A methionine near the end of a helix marks the binding site on this DksA/TraR C4-type zinc finger protein from Candidatus Nealsonbacteria, just before the chain turns into a cysteine-bearing loop. The binder was a nanobody, numbered here sequentially rather than by an antibody scheme.

Target sequence: MISEKTLSSNRKHLEDNIARLERELDKHPSVKVNKDNDFNQNQLAIYNHEASKAMLADCKVALERMNMGIYERCAKCGKDISEDRLIAQPQASHCRPCQEEIGLHVR

Starting nanobody: QVQLQESGGGLVQAGGSLRLSCAASAAIDDNYIVGWYRQAPGKERAAAAAALGGGAGNAADSVKGRFTISRDNAKNTVYLQMNSLKPEDTAVYYCAALRMGGDYPLYWGQGTQVTVSS

Here is the predicted structure of the unmutated complex.
């Protein structure tokens, strides 16, 4: 069971990340492909932008899971997500085994 | 992208039961957490119950033991079984779907009124 201290701290962390990511994405709403960059530099910029969008979505989901009273429950299997995992990854929606299974698929 | 339609609300005597249904316009799979919120007169909308994967669910403390949520993925439908109803359960009940990995994670139905008379 997640402590009230960790829940409060993680909520603050998630809110701060959302604010930061929204500002960053508002400044750079799309990736500019620079002709002077090589192919790998452009691919990294695309990857980082998509990762920022994914993190923003995950943080918003995590906050709503707190509002629903299921923050500490794995969305796939319904079992508890360890407190250590939630401290390390406040945006997590799945326990480690389910997350590893999901990560083996393309999306 | 998902449209949600609630049904099953109405007037019921205290101590009675109702079963709410929420039909989704698209498949609700492991990428969605579906739940029920309610808004009582003069109060803010609050979560009442949520369905998790693996057949698990959660209910708010105020309704725990009285409300049971379930989902039928083959029918794209989520149910809220409400037993031992009290006048304080009077509210508009909203079905909601939380999509993981989307730009906007939360979709709402239009709401269905539940009124519990003493």
């Amino acid at each position: 069971m997640i402590s009230e201290k960790t829940l409060s701290s993680n909520r603050k962390h998630l809110e701060d990340n959302i604010a930061r990511l929204e500002r960053e994405l508002d400044k750079h709403p799309s990736v500019k492909v620079n002709k002077d960059n090589d192919f790998n530099q452009n691919q990294l910029a695309i990857y980082n932008h998509e990762a920022s969008k994914a993190m923003l979505a995950d943080c918003k989901v995590a906050l709503e899971r707190m509002n629903m009273g299921i923050y500490e429950r794995c969305a796939k299997c319904g079992k508890d997500i360890s407190e250590d995992r939630l401290i390390a990854q406040p945006q997590a929606s799945h326990c480690r085994p389910c997350q590893e299974e999901i990560g083996l698929h393309v999306r | 992208q998902v449209q949600l339609q609630e049904s099953g609300g109405g007037l019921v005597q205290a101590g009675g039961s109702l079963r709410l249904s929420c039909a989704a316009s698209a498949a609700i799979d492991d990428n969605y957490i579906v739940g029920w919120y309610r808004q009582a007169p003069g109060k803010e909308r609050a979560a009442a119950a949520a369905a998790l994967g693996g057949g698990a669910g959660n209910a708010a403390d105020s309704v725990k033991g009285r409300f049971t949520i379930s989902r039928d993925n083959a029918k794209n439908t989520v149910y809220l079984q409400m037993n031992s109803l009290k006048p304080e359960d009077t509210a508009v009940y909203y079905c909601a779907a939380l999509r993981m990995g989307g730009d906007y994670p939360l979709y709402w139905g239009q709401g269905t009124q539940v009124t519990v008379s003493s």

That methionine, the target's M68, lay against the nanobody's framework and first two binding loops. CDR2 ran along the target's loop from G69 to G78, while CDR3 met the helix at V61 and E64. All structures were computed, so every effect on binding is a prediction, not a measurement. Each step edited the running best, and only improvements were carried forward.

## Step 1: M100I+Y104F

In CDR3, M100 rested on the target's A75 and H94, while Y104 had no stable contact. The edited nanobody was predicted to bind more tightly and became the running best. I100 lay against S93 and H94, F104 grazed A57, and the backbone of the binder's G101 gained a hydrogen bond to the target's D58. The loop may have settled better, though neither edit could be credited alone.

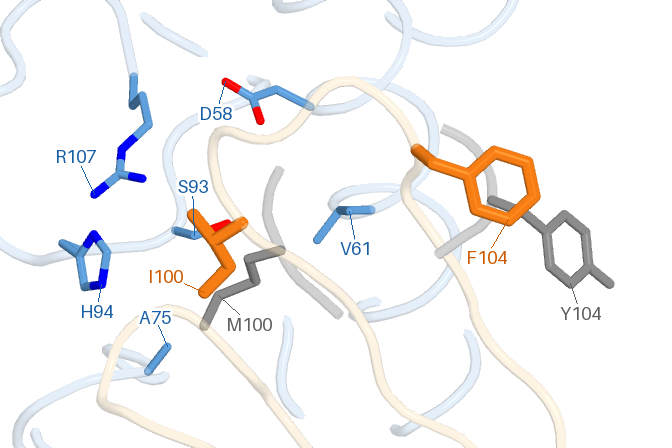
M100I+Y104F near the target's D58, V61, A75, S93 and H94, with old side chains gray, new ones orange and target residues blue. Only one of the repeated predictions is pictured each time, with dashes for its possible hydrogen bonds; only those that persist from model to model count as bonds in the text.

## Step 2: N58V

N58, in CDR2, hydrogen-bonded to the backbone of the target's M68 and leaned on I70. Predicted affinity was essentially unchanged, so the edit was not kept. Valine lost the bond but still met I70, suggesting that nonpolar contact sufficed.

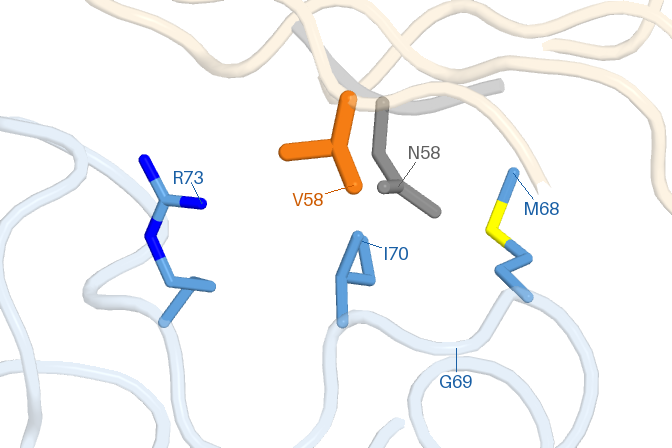
N58V beside the target's M68, G69 and I70.

## Step 3: D30Q+G102I

CDR1's D30 formed a salt bridge with the target's K76, and CDR3's G102 skimmed A54 and A57. The pair was expected to reduce affinity sharply. Neutral Q30 hardly reached K76, I102 only brushed A57, and the neighboring G101 lost its bond to the target's D58. Either the missing charge or the loss of a flexible glycine could have contributed.

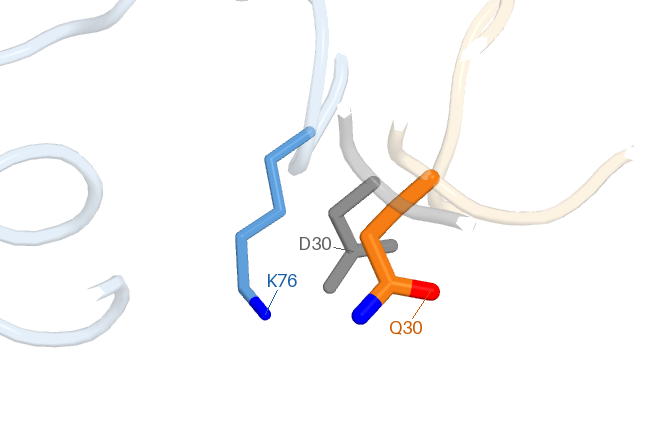
D30Q beside the target's K76.

## Step 4: P105A

P105, in CDR3, sat against A57 and K60 on the target's helix. Alanine brought a predicted gain and was carried forward. A105 made no lasting contact, but its neighbor F104 now lay on both of those target residues. Removing the rigid proline probably let the aromatic ring settle there.

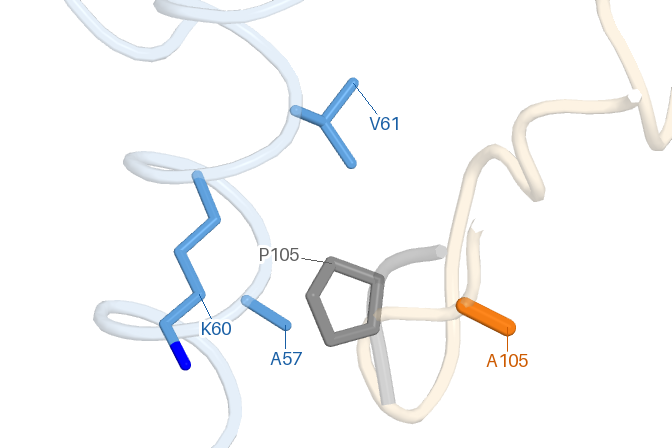
P105A near the target's A57, K60 and V61.

## Step 5: L52Q+F104Q

CDR2's L52 touched the target's I70, R73 and G78, while F104 covered A57, K60 and V61. This variant was predicted to bind far more weakly. Q52 hydrogen-bonded to R65 and the R73 backbone, but Q104 scarcely met A57. The new bonds apparently could not repay the nonpolar contact lost at the two positions.

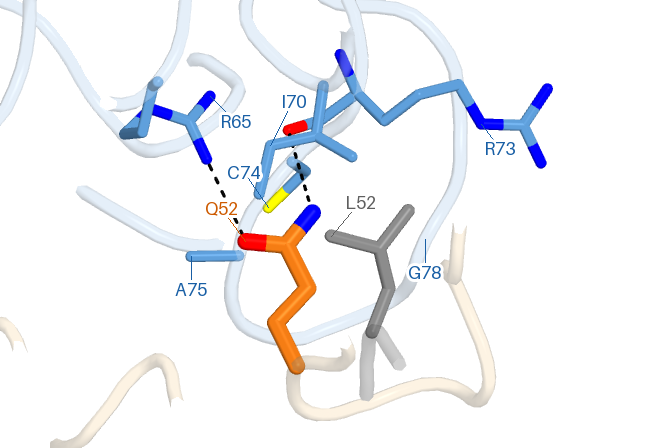
L52Q among the target's R65, I70, R73, A75 and G78.

## Step 6: G53F+I100P

G53 in CDR2 shared a backbone hydrogen bond with the target's A75, and I100 by now made only light contacts, including V61 and S93. A large predicted loss followed. P100 pressed on V61 and S93, but F53 lost the backbone bond. Glycine may have been needed for that close approach, although proline could also have strained CDR3.

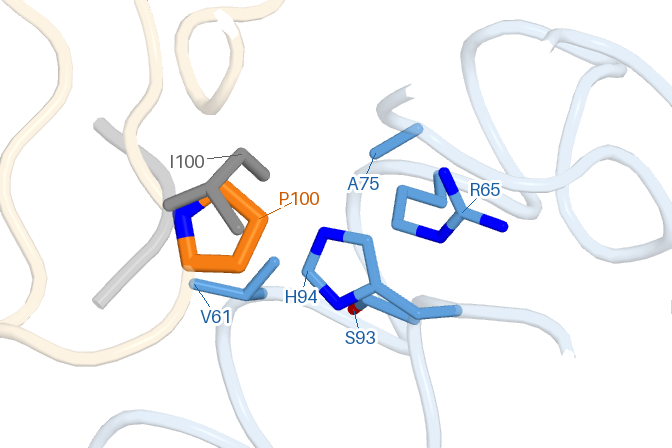
I100P near the target's V61, R65, A75, S93 and H94.

## Step 7: L52W+L106Y

L52 lay on the target's I70, R73 and G78, and CDR3's L106 on E64. The combination was predicted to bind worse. W52 spread across R73, A75, C77 and G78, and Y106 hydrogen-bonded to E64 and reached M68. However, the binder's N58 lost its bonds to the target backbone, so the larger rings may have displaced their neighbors.

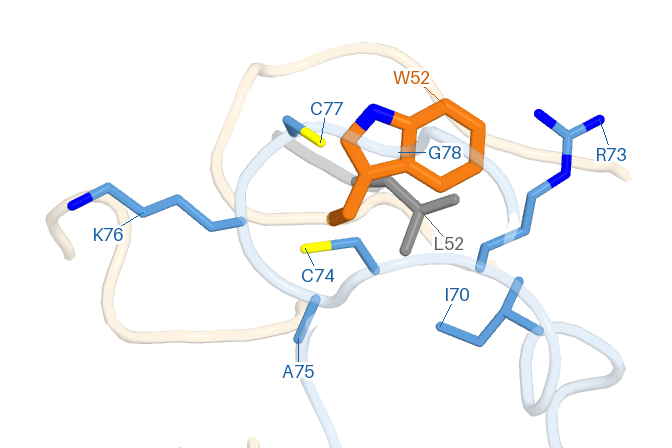
L52W against the target's loop from I70 to G78.

## Step 8: N58V

This edit returned on a running best in which N58 bonded to the backbones of the target's M68 and G69 and touched I70. Predicted binding again held level, and asparagine stayed. Valine kept only the I70 contact, implying that the bonds offered little net advantage.

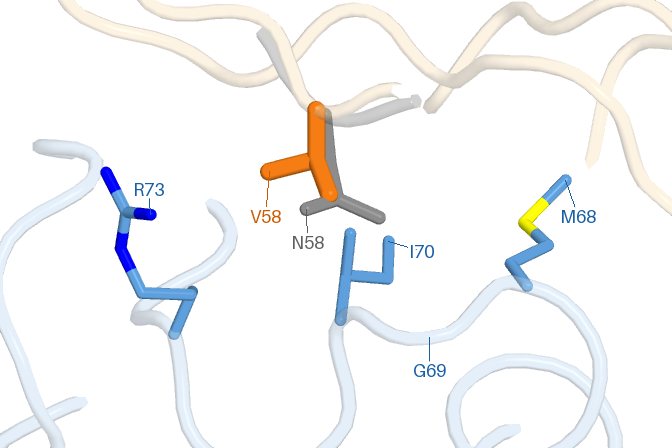
N58V near the target's M68, G69, I70 and R73.

## Step 9: A50L+R99G

A50, in CDR2, fitted against the target's M68 and I70, while CDR3's R99 grazed V61. Together the edits were expected to reduce affinity greatly. L50 reached the same partners, but the binder's I33 and A47 both lost their hold on M68. Leucine may have crowded the methionine, or glycine may have loosened CDR3.

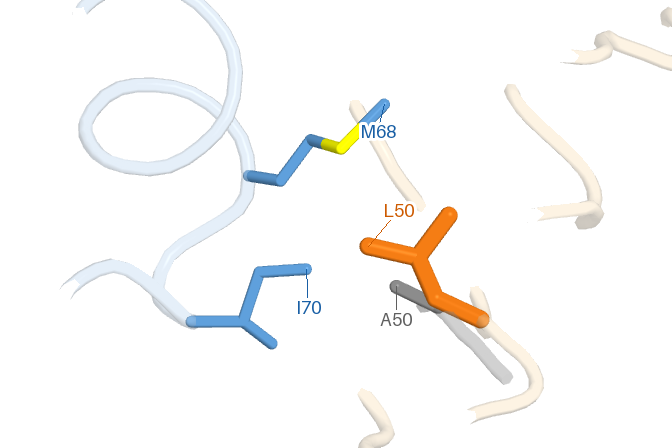
A50L against the target's M68 and I70.

## Step 10: L98F+L106F

In CDR3, L98 rested on the target's V61 and E64, and L106 on E64. With two phenylalanines, the nanobody was predicted to bind much worse. F98 shifted toward M68, F106 found no stable partner, and the binder's I33 lost contact with M68. The rings were perhaps too bulky for this stretch of helix.

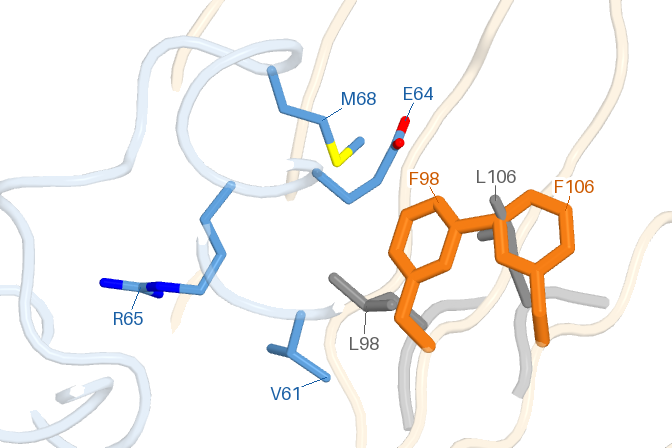
L98F+L106F beside the target's V61, E64, R65 and M68.

## Step 11: F104T

F104 spanned the target's A57, K60 and V61. Threonine gave a predicted loss. It only brushed A57, suggesting that a short polar side chain, like glutamine earlier, could not replace the ring's broad nonpolar surface.

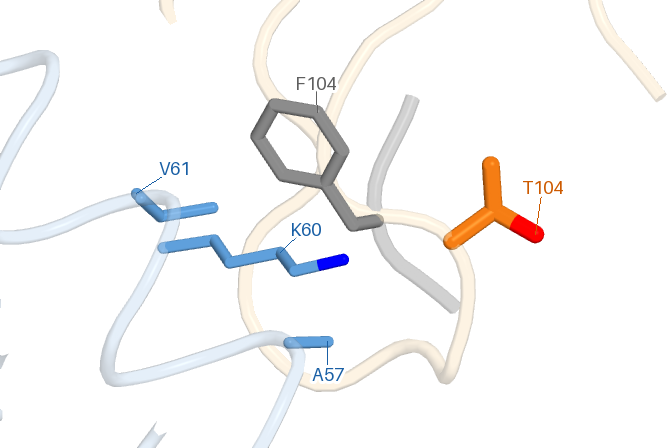
F104T near the target's A57, K60 and V61.

## Step 12: I33M+N58S

CDR1's I33 nestled among the target's R65, M68, I70 and A75, while N58 met M68, G69 and I70. The variant was predicted to bind more weakly. M33 retained only A75, and S58 hardly reached G69 or I70. Both edits withdrew contact from I70, a plausible shared cause.

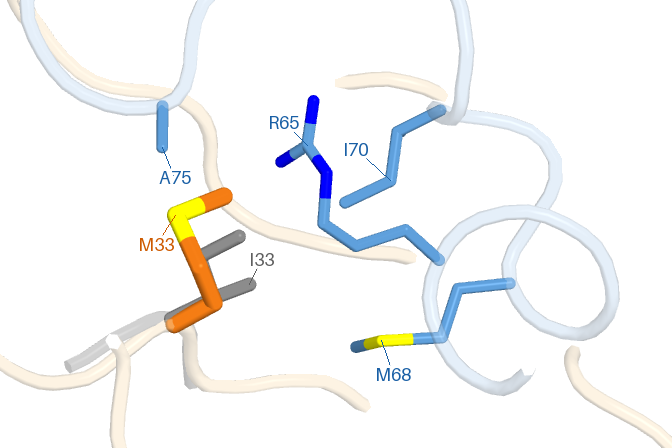
I33M among the target's R65, M68, I70 and A75.

## Step 13: L52A+N58V

L52 still occupied the space by the target's I70, R73 and G78, with N58 bonded to the M68 and G69 backbones. The pair was expected to enhance affinity and became the running best. A52 touched A75 and V58 kept I70, while the binder's G55 and A56 gained backbone hydrogen bonds to the target's C77 and R73, respectively. Since N58V alone had been neutral, the smaller residue at 52 probably mattered most, letting the loops draw together.

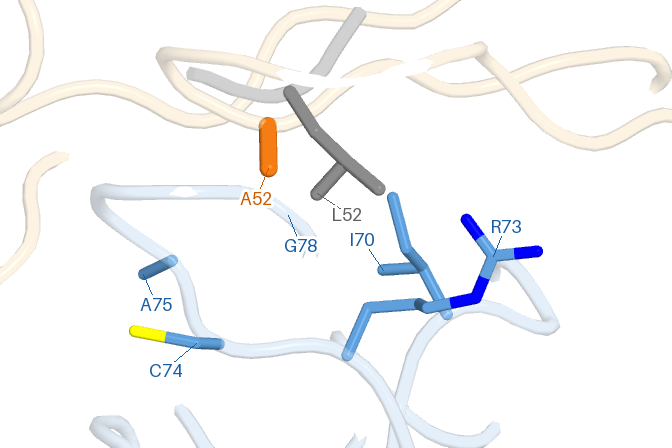
L52A beside the target's I70, R73, A75 and G78.

## Step 14: V34M+A52W

CDR1's V34 skimmed the target's M68, and A52 sat on A75. The result was a predicted loss. M34 had no stable contact, while W52 covered R73, A75 and G78, and the new bonds from the binder's G55 and A56 disappeared. Tryptophan likely held the loops apart, though its effect was not isolated.

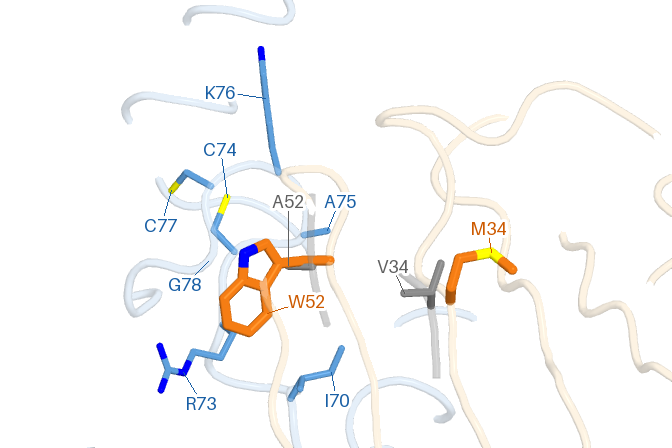
V34M+A52W with the target's loop from I70 to G78.

## Step 15: D30S+D103P

D30 leaned on the target's K76, and CDR3's D103 grazed A57. Predicted affinity stayed about the same, and neither edit was kept. S30 only brushed A75 and K76, and P103 remained marginal. The charge at 30 thus seemed dispensable here, hinting that G102I had contributed to the loss in step 3.

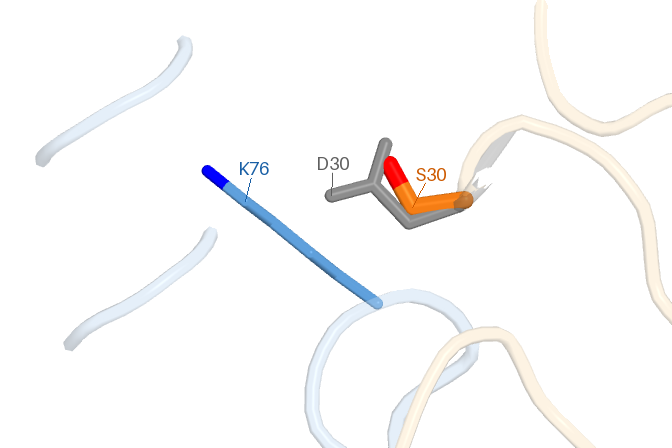
D30S beside the target's K76.

## Step 16: L98T

L98 bridged the target's V61 and E64. With threonine, the nanobody was predicted to bind far more weakly. T98 scarcely reached E64, and the binder's G55 lost its bond to the target's C77. A shorter, polar side chain probably left a gap against the helix.

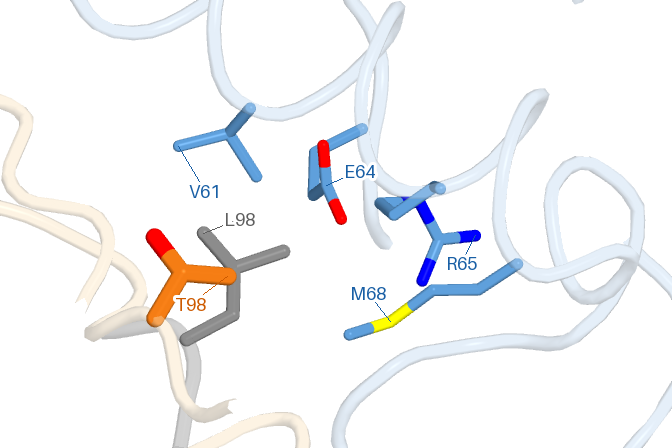
L98T near the target's V61, E64, R65 and M68.

## Step 17: L98F

The same leucine, on the target's V61 and E64, was next exchanged for phenylalanine alone. This too produced a large predicted loss. F98 added contacts with R65 and M68, but the binder's I33 lost both. The ring apparently intruded on isoleucine's place, echoing step 10.

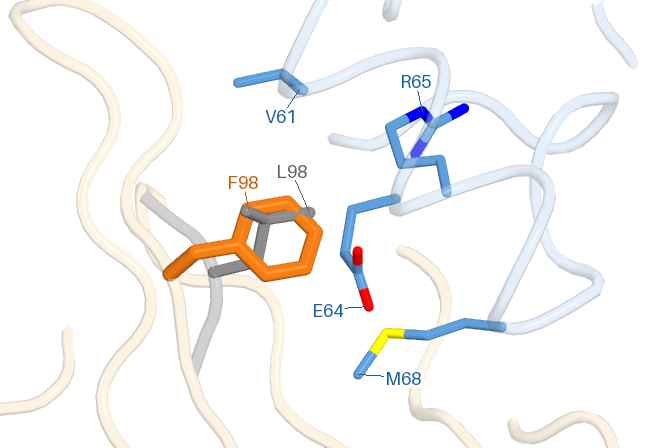
L98F against the target's V61, E64, R65 and M68.

## What the target wants

The best design came from step 13 and carried L52A+N58V+M100I+Y104F+P105A. It had a confidently modeled interface and was predicted to bind far better than the starting nanobody.

Final nanobody: QVQLQESGGGLVQAGGSLRLSCAASAAIDDNYIVGWYRQAPGKERAAAAAAAGGGAGVAADSVKGRFTISRDNAKNTVYLQMNSLKPEDTAVYYCAALRIGGDFALYWGQGTQVTVSS

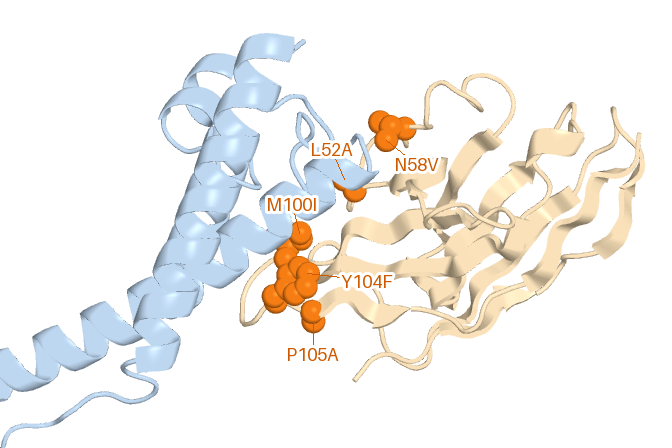
The final complex, with the target pale blue, the binder pale orange and side chains that differ from the start as orange spheres.

The predictions favored a snug, mostly nonpolar surround for the target's M68 and I70, built from the binder's I33, Y37, A47, A50 and V58, with asparagine comparable at 58. Along the target's helix, they favored leucine at binder position 98 and phenylalanine at 104, with alanine rather than proline at 105. The binder's Y37 and L106 met the target's E64. Against the cysteine-bearing loop, they favored a small residue at 52 and a glycine-rich CDR2 whose backbone could bond to the target's R73, A75, K76 and C77.

The clearest things to avoid were a larger or a smaller, polar replacement for leucine at 98 and a short polar residue at 104. Bulk at 50, 52 or 53 was also disfavored, though tested only in paired edits. Extra contacts brought no predicted benefit when they displaced those of a well-placed neighbor.